# Antibody contacts with a bacterial nucleotidyl transferase domain protein

The target was a bacterial polymerase nucleotidyl transferase domain-containing protein: MHPSIERVRPDIEALCARLGVERLELFGSATGPGFDPARSDVDVVVELGRRTSDRFGAYFDLKDGLEQLLGRPVDLVIDDAVVNPYVRRAMDRQRVALYAA

The starting binder was an antibody Fv: VH: DVQLQESGPSLVKPSQTLSLTCSVTGDSITRESWSWIRKFPGNRLEYMGFVTSLGLTSYNPSLKSRISITRDTSKNQYYLDLNSVTTEDTATYYCANNPLDYWGQGTLVTVSA VL: DIVLTQSPATLSVTPGNSVSLSCRASQSVLDYLHWYQQKSHESPRLLIKYADELESGIPSRFSGSGSGTDFTLSINSVETEDFGMYFCQQSFSPHATFGGGTKLEIK

Backbone model:
Amino acid sequence: MHPSIERVRPDIEALCARLGVERLELFGSATGPGFDPARSDVDVVVELGRRTSDRFGAYFDLKDGLEQLLGRPVDLVIDDAVVNPYVRRAMDRQRVALYAA
Amino acid sequence: DVQLQESGPSLVKPSQTLSLTCSVTGDSITRESWSWIRKFPGNRLEYMGFVTSLGLTSYNPSLKSRISITRDTSKNQYYLDLNSVTTEDTATYYCANNPLDYWGQGTLVTVSA
Amino acid sequence: DIVLTQSPATLSVTPGNSVSLSCRASQSVLDYLHWYQQKSHESPRLLIKYADELESGIPSRFSGSGSGTDFTLSINSVETEDFGMYFCQQSFSPHATFGGGTKLEIK
């Protein structure tokens, strides 16, 4: 995990707790040596729980909060909304946990 | 108990802006996301958009730049503005929380010359 | 957009009989499918959430089933208070879509 992401991890954890997130993980380039903190988007997958009553309110607030904390665009996906098998395989290859409730 | 109540004009002329208020009681509007929905003659329901607990908005693409949802946290109210209305915007307008568990009573808005 | 197609458009029933209402989605919505009742001059009322979970305070004669694209609302032994409109709604995408509705009316 790149140091720029690790530095804000406590704030990410607080945000997730406030929004009722079950699990938050990095995937893609942010998990490996190819991450360019000046140009790379941060790919993040979230599990909001099947019974999160305001799932898209939580989604947008989480995305905004992560972008504020990281100072860069975040590609946030909800785990159960990923039906594309190529995206699924890319996500499953390497994940780095940021938060688990 | 959370209660929602729509208010605003019942008649709007074409090309004007339709402006409605939703007054929320029983909880702070900063604790949840809030929606606008409309029901056309013929019973078709259309989800219009929402504002989040942090004040971010997301709109139905079919309404594009015509729609604006805002809020005033000091009054515990949120608002719908729909620009450049036509007779096709005649509908009953509802406010609701974003999961659509709690709905207002609904207000009929007629767009007519 | 995810299109929800409800059938039949109108269903006439004698009180005491049972009915089933259909909702078909244009793509899978998993179990993010909900059912509402709307009586004349009233707001929609949530009956069933997540395809098969009965909302608190709703009579047990209502039940839901299905997943993916095909969903059913069942009313066992219809009562006179059950007549009105029924809508399905999906929450799989950020902006909800609704079915065109089924009118349940007295035969």

Binder residues carry H: (heavy) or L: (light), target residues have no prefix, and numbering is sequential along each chain. Nothing was measured: all structures and outcomes were computed predictions.

The site centered on a loop bearing R50, R51 and D54, and the following helix bearing R55, F56, F60, D61 and D64. The heavy chain met D54 and the helix, while the light chain met the arginines, F56, D80 and A81.

## Around D61 and CDR-L1

With H:T52S/L:L30I/L:S91D introduced, predicted affinity fell. H:S52 kept the hydrogen bond to D61, L:I30 still lay against D80, and L:D91 added a backbone hydrogen bond with R55. However, the bonds from H:N98 to D54 and L:Y32 to R55 disappeared, possibly outweighing that gain. The starting Fv remained the working design.

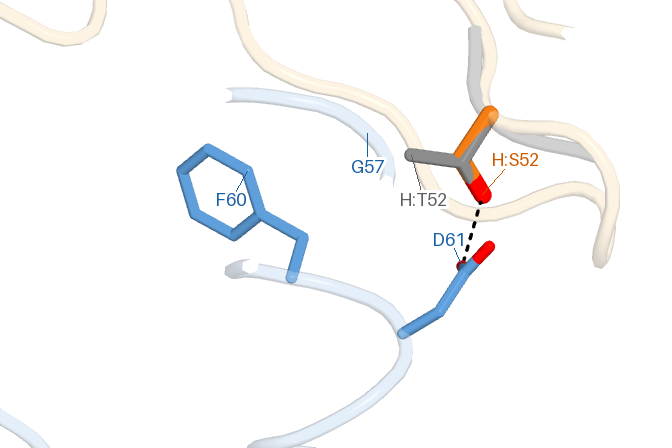
H:T52S beside G57, F60 and D61, with the old side chain gray, the new one orange and target residues blue. Throughout, dashed lines are the polar contacts of just the one model drawn; some don't hold up in repeat predictions, and the text doesn't count them.

The predicted effect of L:D31N/L:Y32D was unfavorable for binding. The neutral asparagine gave up the salt bridge to R50. L:D32 paired with R55, but the tyrosine had offered packing and hydrogen bonds to both R55 and D80, which a short acid probably could not replace. The variant was dropped.

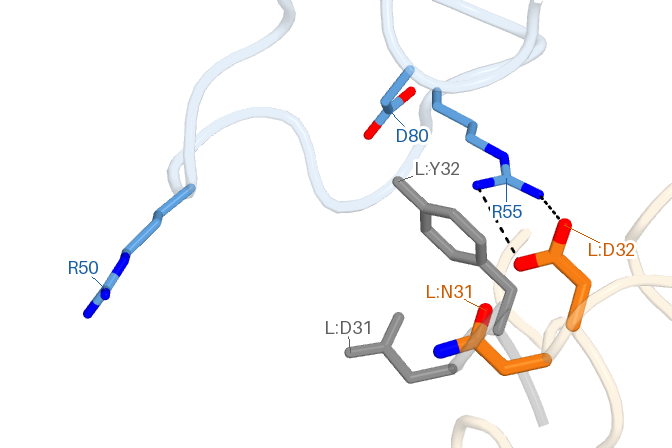
L:Y32D and L:D31N with target R50, R55 and D80.

Consider H:E32V/L:D31N. It left predicted binding about the same, and the working design stood. The R50 salt bridge was lost again, and H:V32 settled against D54 while H:N98 and H:P99 let go of it. This suggested that L:Y32D had been the costlier mutation earlier, although the valine may have masked a penalty here.

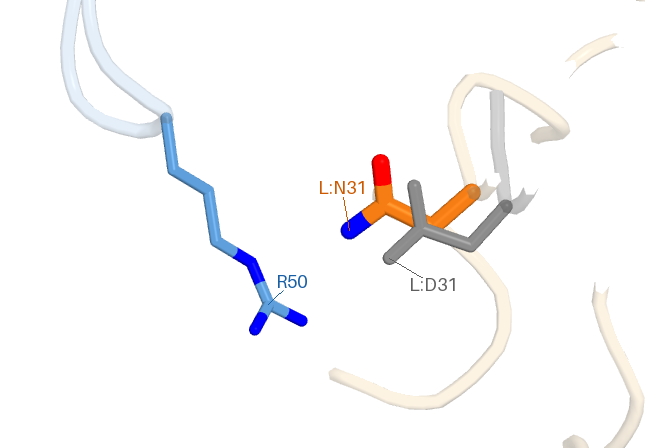
L:D31N beside target R50.

After H:E32H/L:L30H/L:Y32R, the binder was predicted to hold the target more loosely than the working design did. Both histidines only grazed the target, and contacts between CDR-H3 and D54 were lost. L:R32 formed a salt bridge with D80 but stood close to R55, where like charges probably repelled. These mutations were discarded.

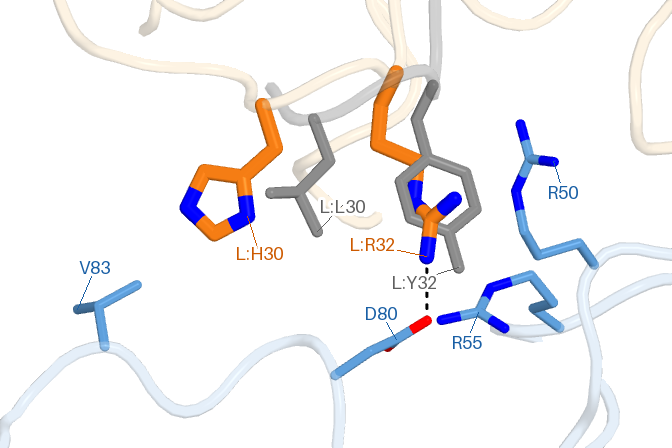
L:Y32R and L:L30H among target R50, R55, D80 and V83.

With H:L54S/L:D31E, modelled binding improved, and this became the working design. H:S54 hydrogen-bonded to D61, where leucine had simply packed. L:E31 preserved the R50 salt bridge and also rested against that arginine, plausibly thanks to its extra methylene. Either mutation could have supplied the gain.

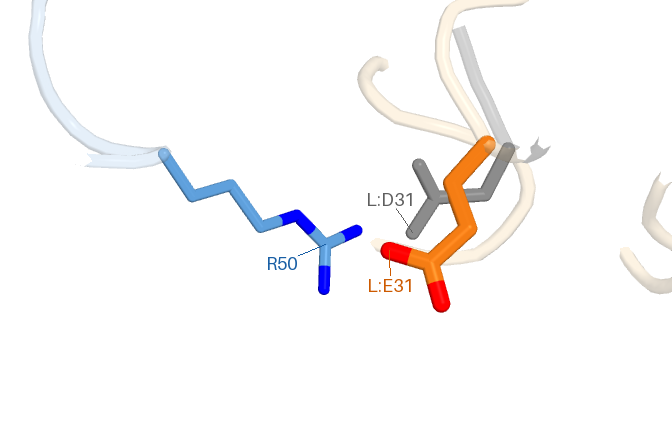
L:D31E beside target R50.

## D54 and the adjoining helix

The H:S33V/L:S93Y variant's predicted affinity decreased sharply, and it was set aside. H:S33 had hydrogen-bonded to D54 through side chain and backbone, whereas valine merely pressed against D54 and G57. L:Y93, like the serine before it, hardly reached F56. Putting a nonpolar group beside the D54 carboxylate was the likelier cause, though it was not tested alone.

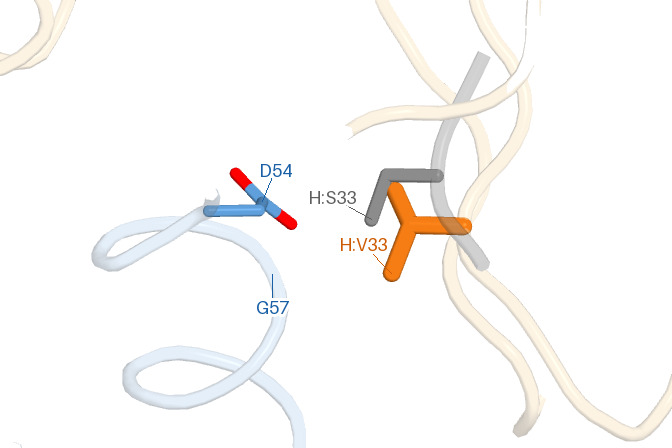
H:S33V with target D54 and G57.

With H:T52L/H:N98D introduced, computed affinity fell steeply. The original residues had hydrogen-bonded to D61 and D54, respectively. The binder shifted, bringing H:L52 against target T52 and F56 and letting H:D98 bond to target T52, while H:S33 lost its bonds to D54. Removing donors for both aspartates may have unseated the heavy chain. Neither mutation was kept.

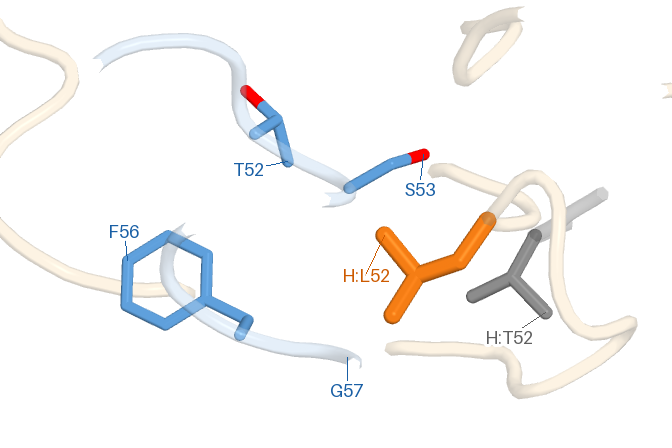
H:T52L with target T52, S53, F56 and G57, the old binder overlaid on the new pose.

For H:L56V/H:S58E, the predicted effect on binding was favorable, and both were carried forward. The smaller H:V56 left F60 but stayed against D64, and H:E58 packed against F60 as serine had. Elsewhere, L:E31 and L:Y50 gained contacts with R51, and L:P94 reached F60. The local changes did not clearly explain the gain; the light chain may have seated better.

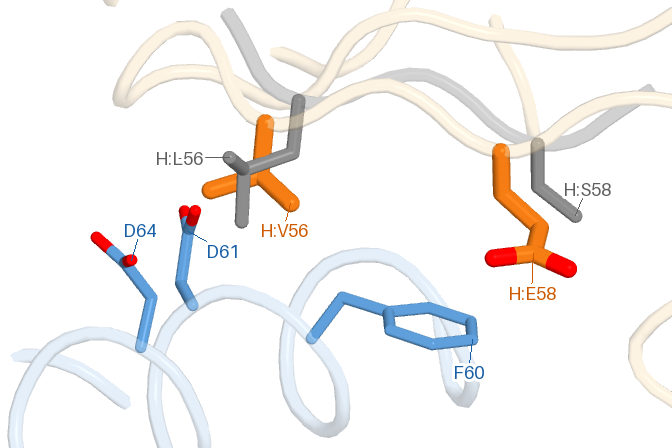
H:L56V and H:S58E along target F60, D61 and D64.

## The R51 loop and the F56/F60 patch

Now take H:F50L/L:Y50D. It hurt predicted binding badly and was rejected. H:L50 retained F60 but no longer reached F56. L:Y50 had lain against R51 and hydrogen-bonded to the backbone of R51 and T52; aspartate made no lasting contact, and L:E31 also lost its hold on the loop. Both rings probably offered reach and surface that their replacements lacked.

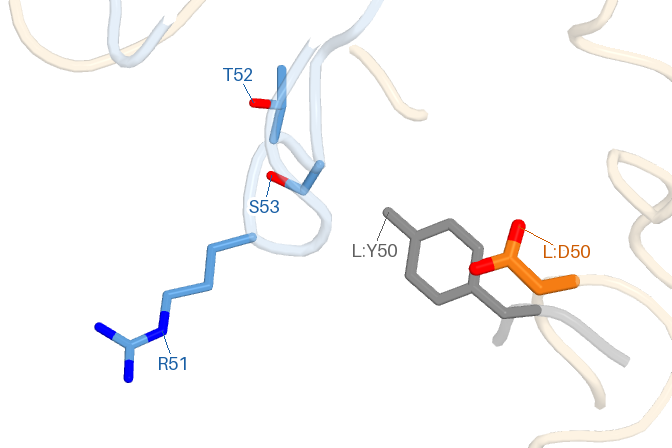
L:Y50D beside target R51, T52 and S53.

After H:S54L/L:P94Y/L:H95P, the binder was expected to grip more tightly than the working design, which it replaced. H:54 reverted to leucine, trading hydrogen bonds to D61 for packing, so serine was not essential there. L:Y94 covered F56 and F60 as proline had, and L:P95 brushed F56. L:Y32 gained contacts with R51 while losing its hydrogen bond to R55. A broad aromatic ring plausibly suited the phenylalanines, though the new proline might also have shaped the loop.

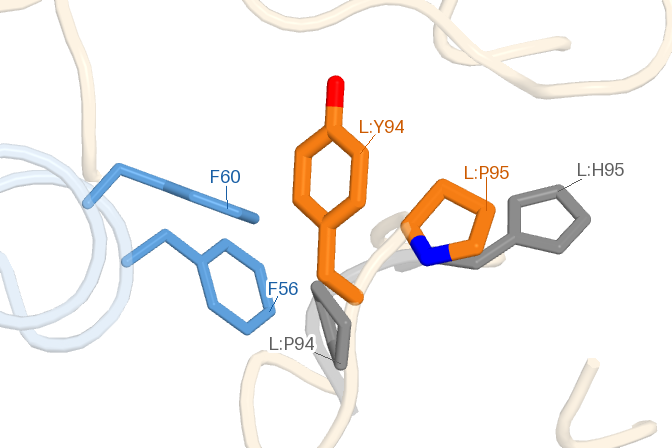
L:P94Y and L:H95P with target F56 and F60.

With H:L54A/L:Y50R, predicted binding weakened greatly, so the working design stayed. L:R50 still bonded to the loop backbone, but lost the tyrosine's packing against R51 and brought positive charge near target R50. The binder shifted, with H:A54 meeting D64 instead of D61 and H:F50 leaving F56. Repulsion and lost packing may both have contributed.

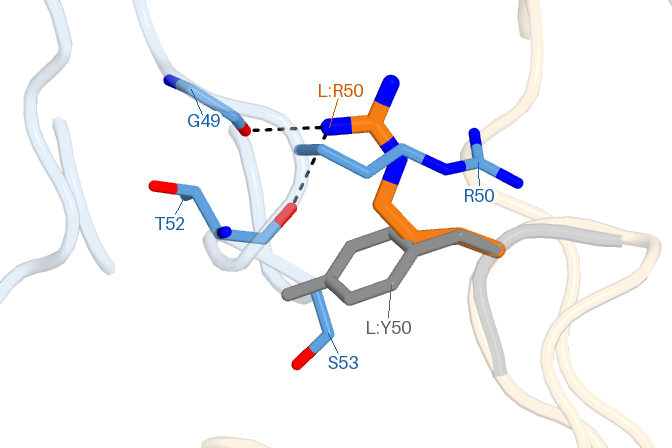
L:Y50R with target G49, R50, T52 and S53, the old binder overlaid on the new pose.

The H:N98Y/L:S91L variant's computed affinity decreased, and it was not retained. Both larger side chains packed against F56, and H:Y98 bonded to its backbone, but the asparagine's hydrogen bond to D54 was gone, as was the contact between H:P99 and S53. Added bulk apparently did not repay those losses.

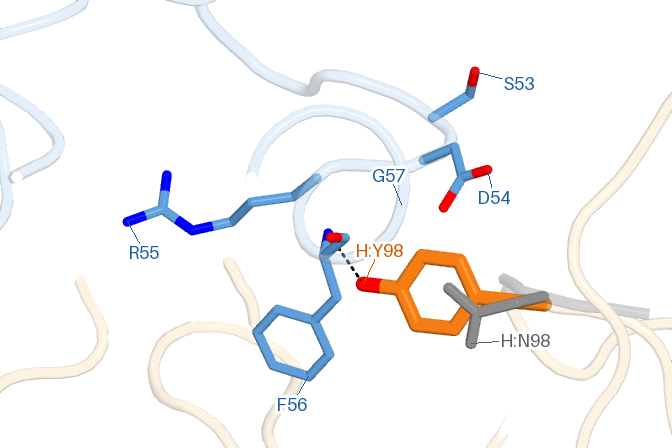
H:N98Y among target S53, D54, R55, F56 and G57.

With H:F50Y/L:Y32L introduced, predicted affinity fell. H:Y50 preserved the ring's packing and added hydrogen bonds to the backbone of F56 and G57. L:L32 still touched R55 but surrendered the tyrosine's contacts with R51 and T52. That loss, or the cost of burying a new hydroxyl, could explain the result. The pair was dropped.

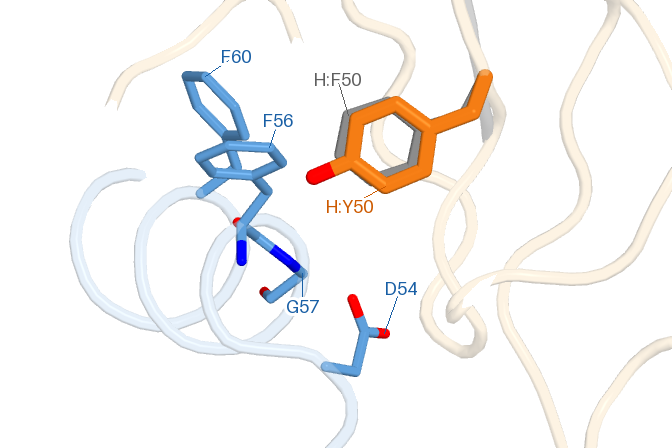
H:F50Y beside target D54, F56, G57 and F60.

The modelled effect of L:S91A/L:Y94L was unfavorable, leaving the working design unchanged. L:91 remained at the margin of R55 and F56. L:L94 still contacted both phenylalanines, though perhaps less snugly than a flat ring, and L:Y32 lost part of its hold on the target loop.

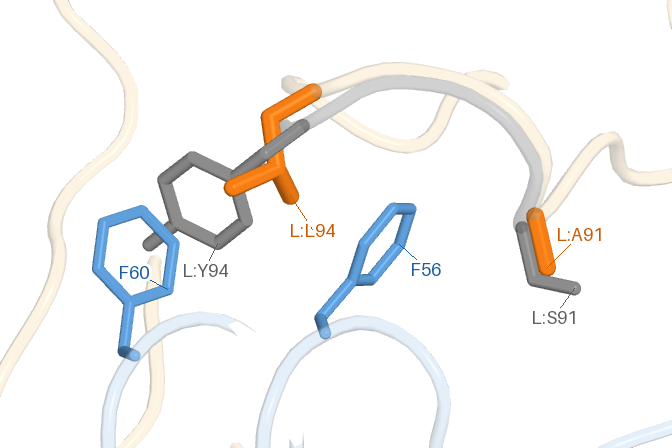
L:Y94L and L:S91A with target F56 and F60.

## Charges along the target loop

Consider H:S33D/L:E31R/L:D52H. It severely hurt predicted binding and was not adopted. Previously, H:S33 had bonded to D54, L:E31 had paired with R50 and R51, and L:D52 with R51. The variant docked differently, pairing H:D33 with R55 and L:R31 with D61, while L:H52 found no stable partner. Placing acid opposite acid and base opposite base probably disfavored the original arrangement.

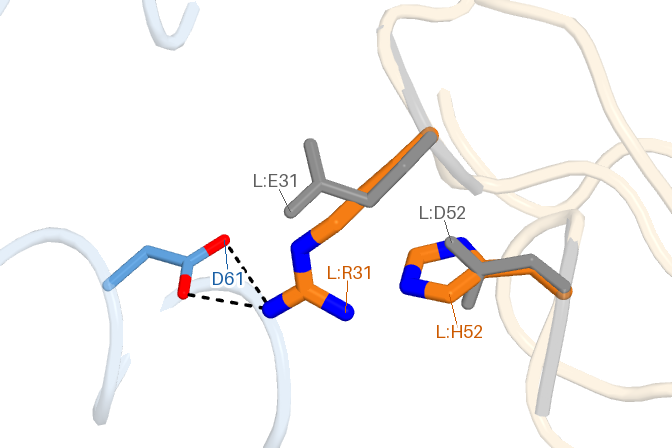
L:E31R and L:D52H with target D61, the old binder overlaid on the new pose.

## The whole interface

The best design carried H:L56V/H:S58E/L:D31E/L:P94Y/L:H95P and was predicted to bind far better than the start, with a confidently modelled interface.

Its sequence was: VH: DVQLQESGPSLVKPSQTLSLTCSVTGDSITRESWSWIRKFPGNRLEYMGFVTSLGVTEYNPSLKSRISITRDTSKNQYYLDLNSVTTEDTATYYCANNPLDYWGQGTLVTVSA VL: DIVLTQSPATLSVTPGNSVSLSCRASQSVLEYLHWYQQKSHESPRLLIKYADELESGIPSRFSGSGSGTDFTLSINSVETEDFGMYFCQQSFSYPATFGGGTKLEIK

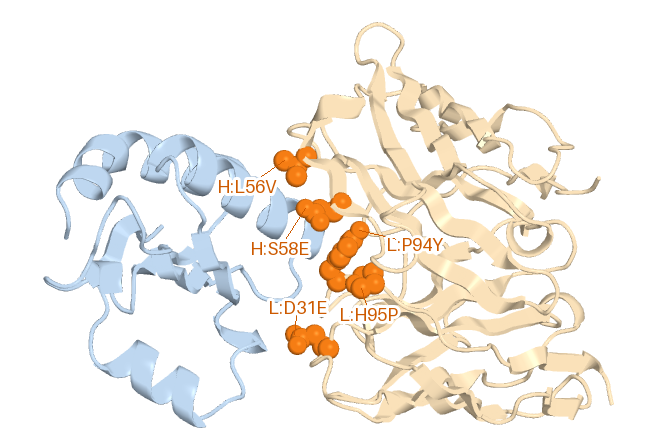
The final complex, with the target pale blue, the binder pale orange and side chains differing from the start as orange spheres.

The predictions favored compact, neutral hydrogen-bond donors opposite the target's aspartates: H:S33 and H:N98 at D54, and H:T52 and H:S53 at D61. Over F56 and F60 they favored the aromatic rings of H:F50 and L:Y94, in a design that also held H:V56, H:E58 and L:P95. H:54 accommodated either leucine or serine.

Around R50 and R51, the preferred arrangement combined acids (L:E31, L:D52 and L:E53) with tyrosines (L:Y32 and L:Y50) that could lie against arginine and bond to the loop backbone. L:L30 and L:F92 covered the edge near D80.

Because mutations always came in groups, these individual preferences remained inferences. The predictions argued against replacing the tyrosines, even with acids, against positive charge facing the arginines, and against hydrophobic or acidic replacements for H:S33, H:T52 and H:N98.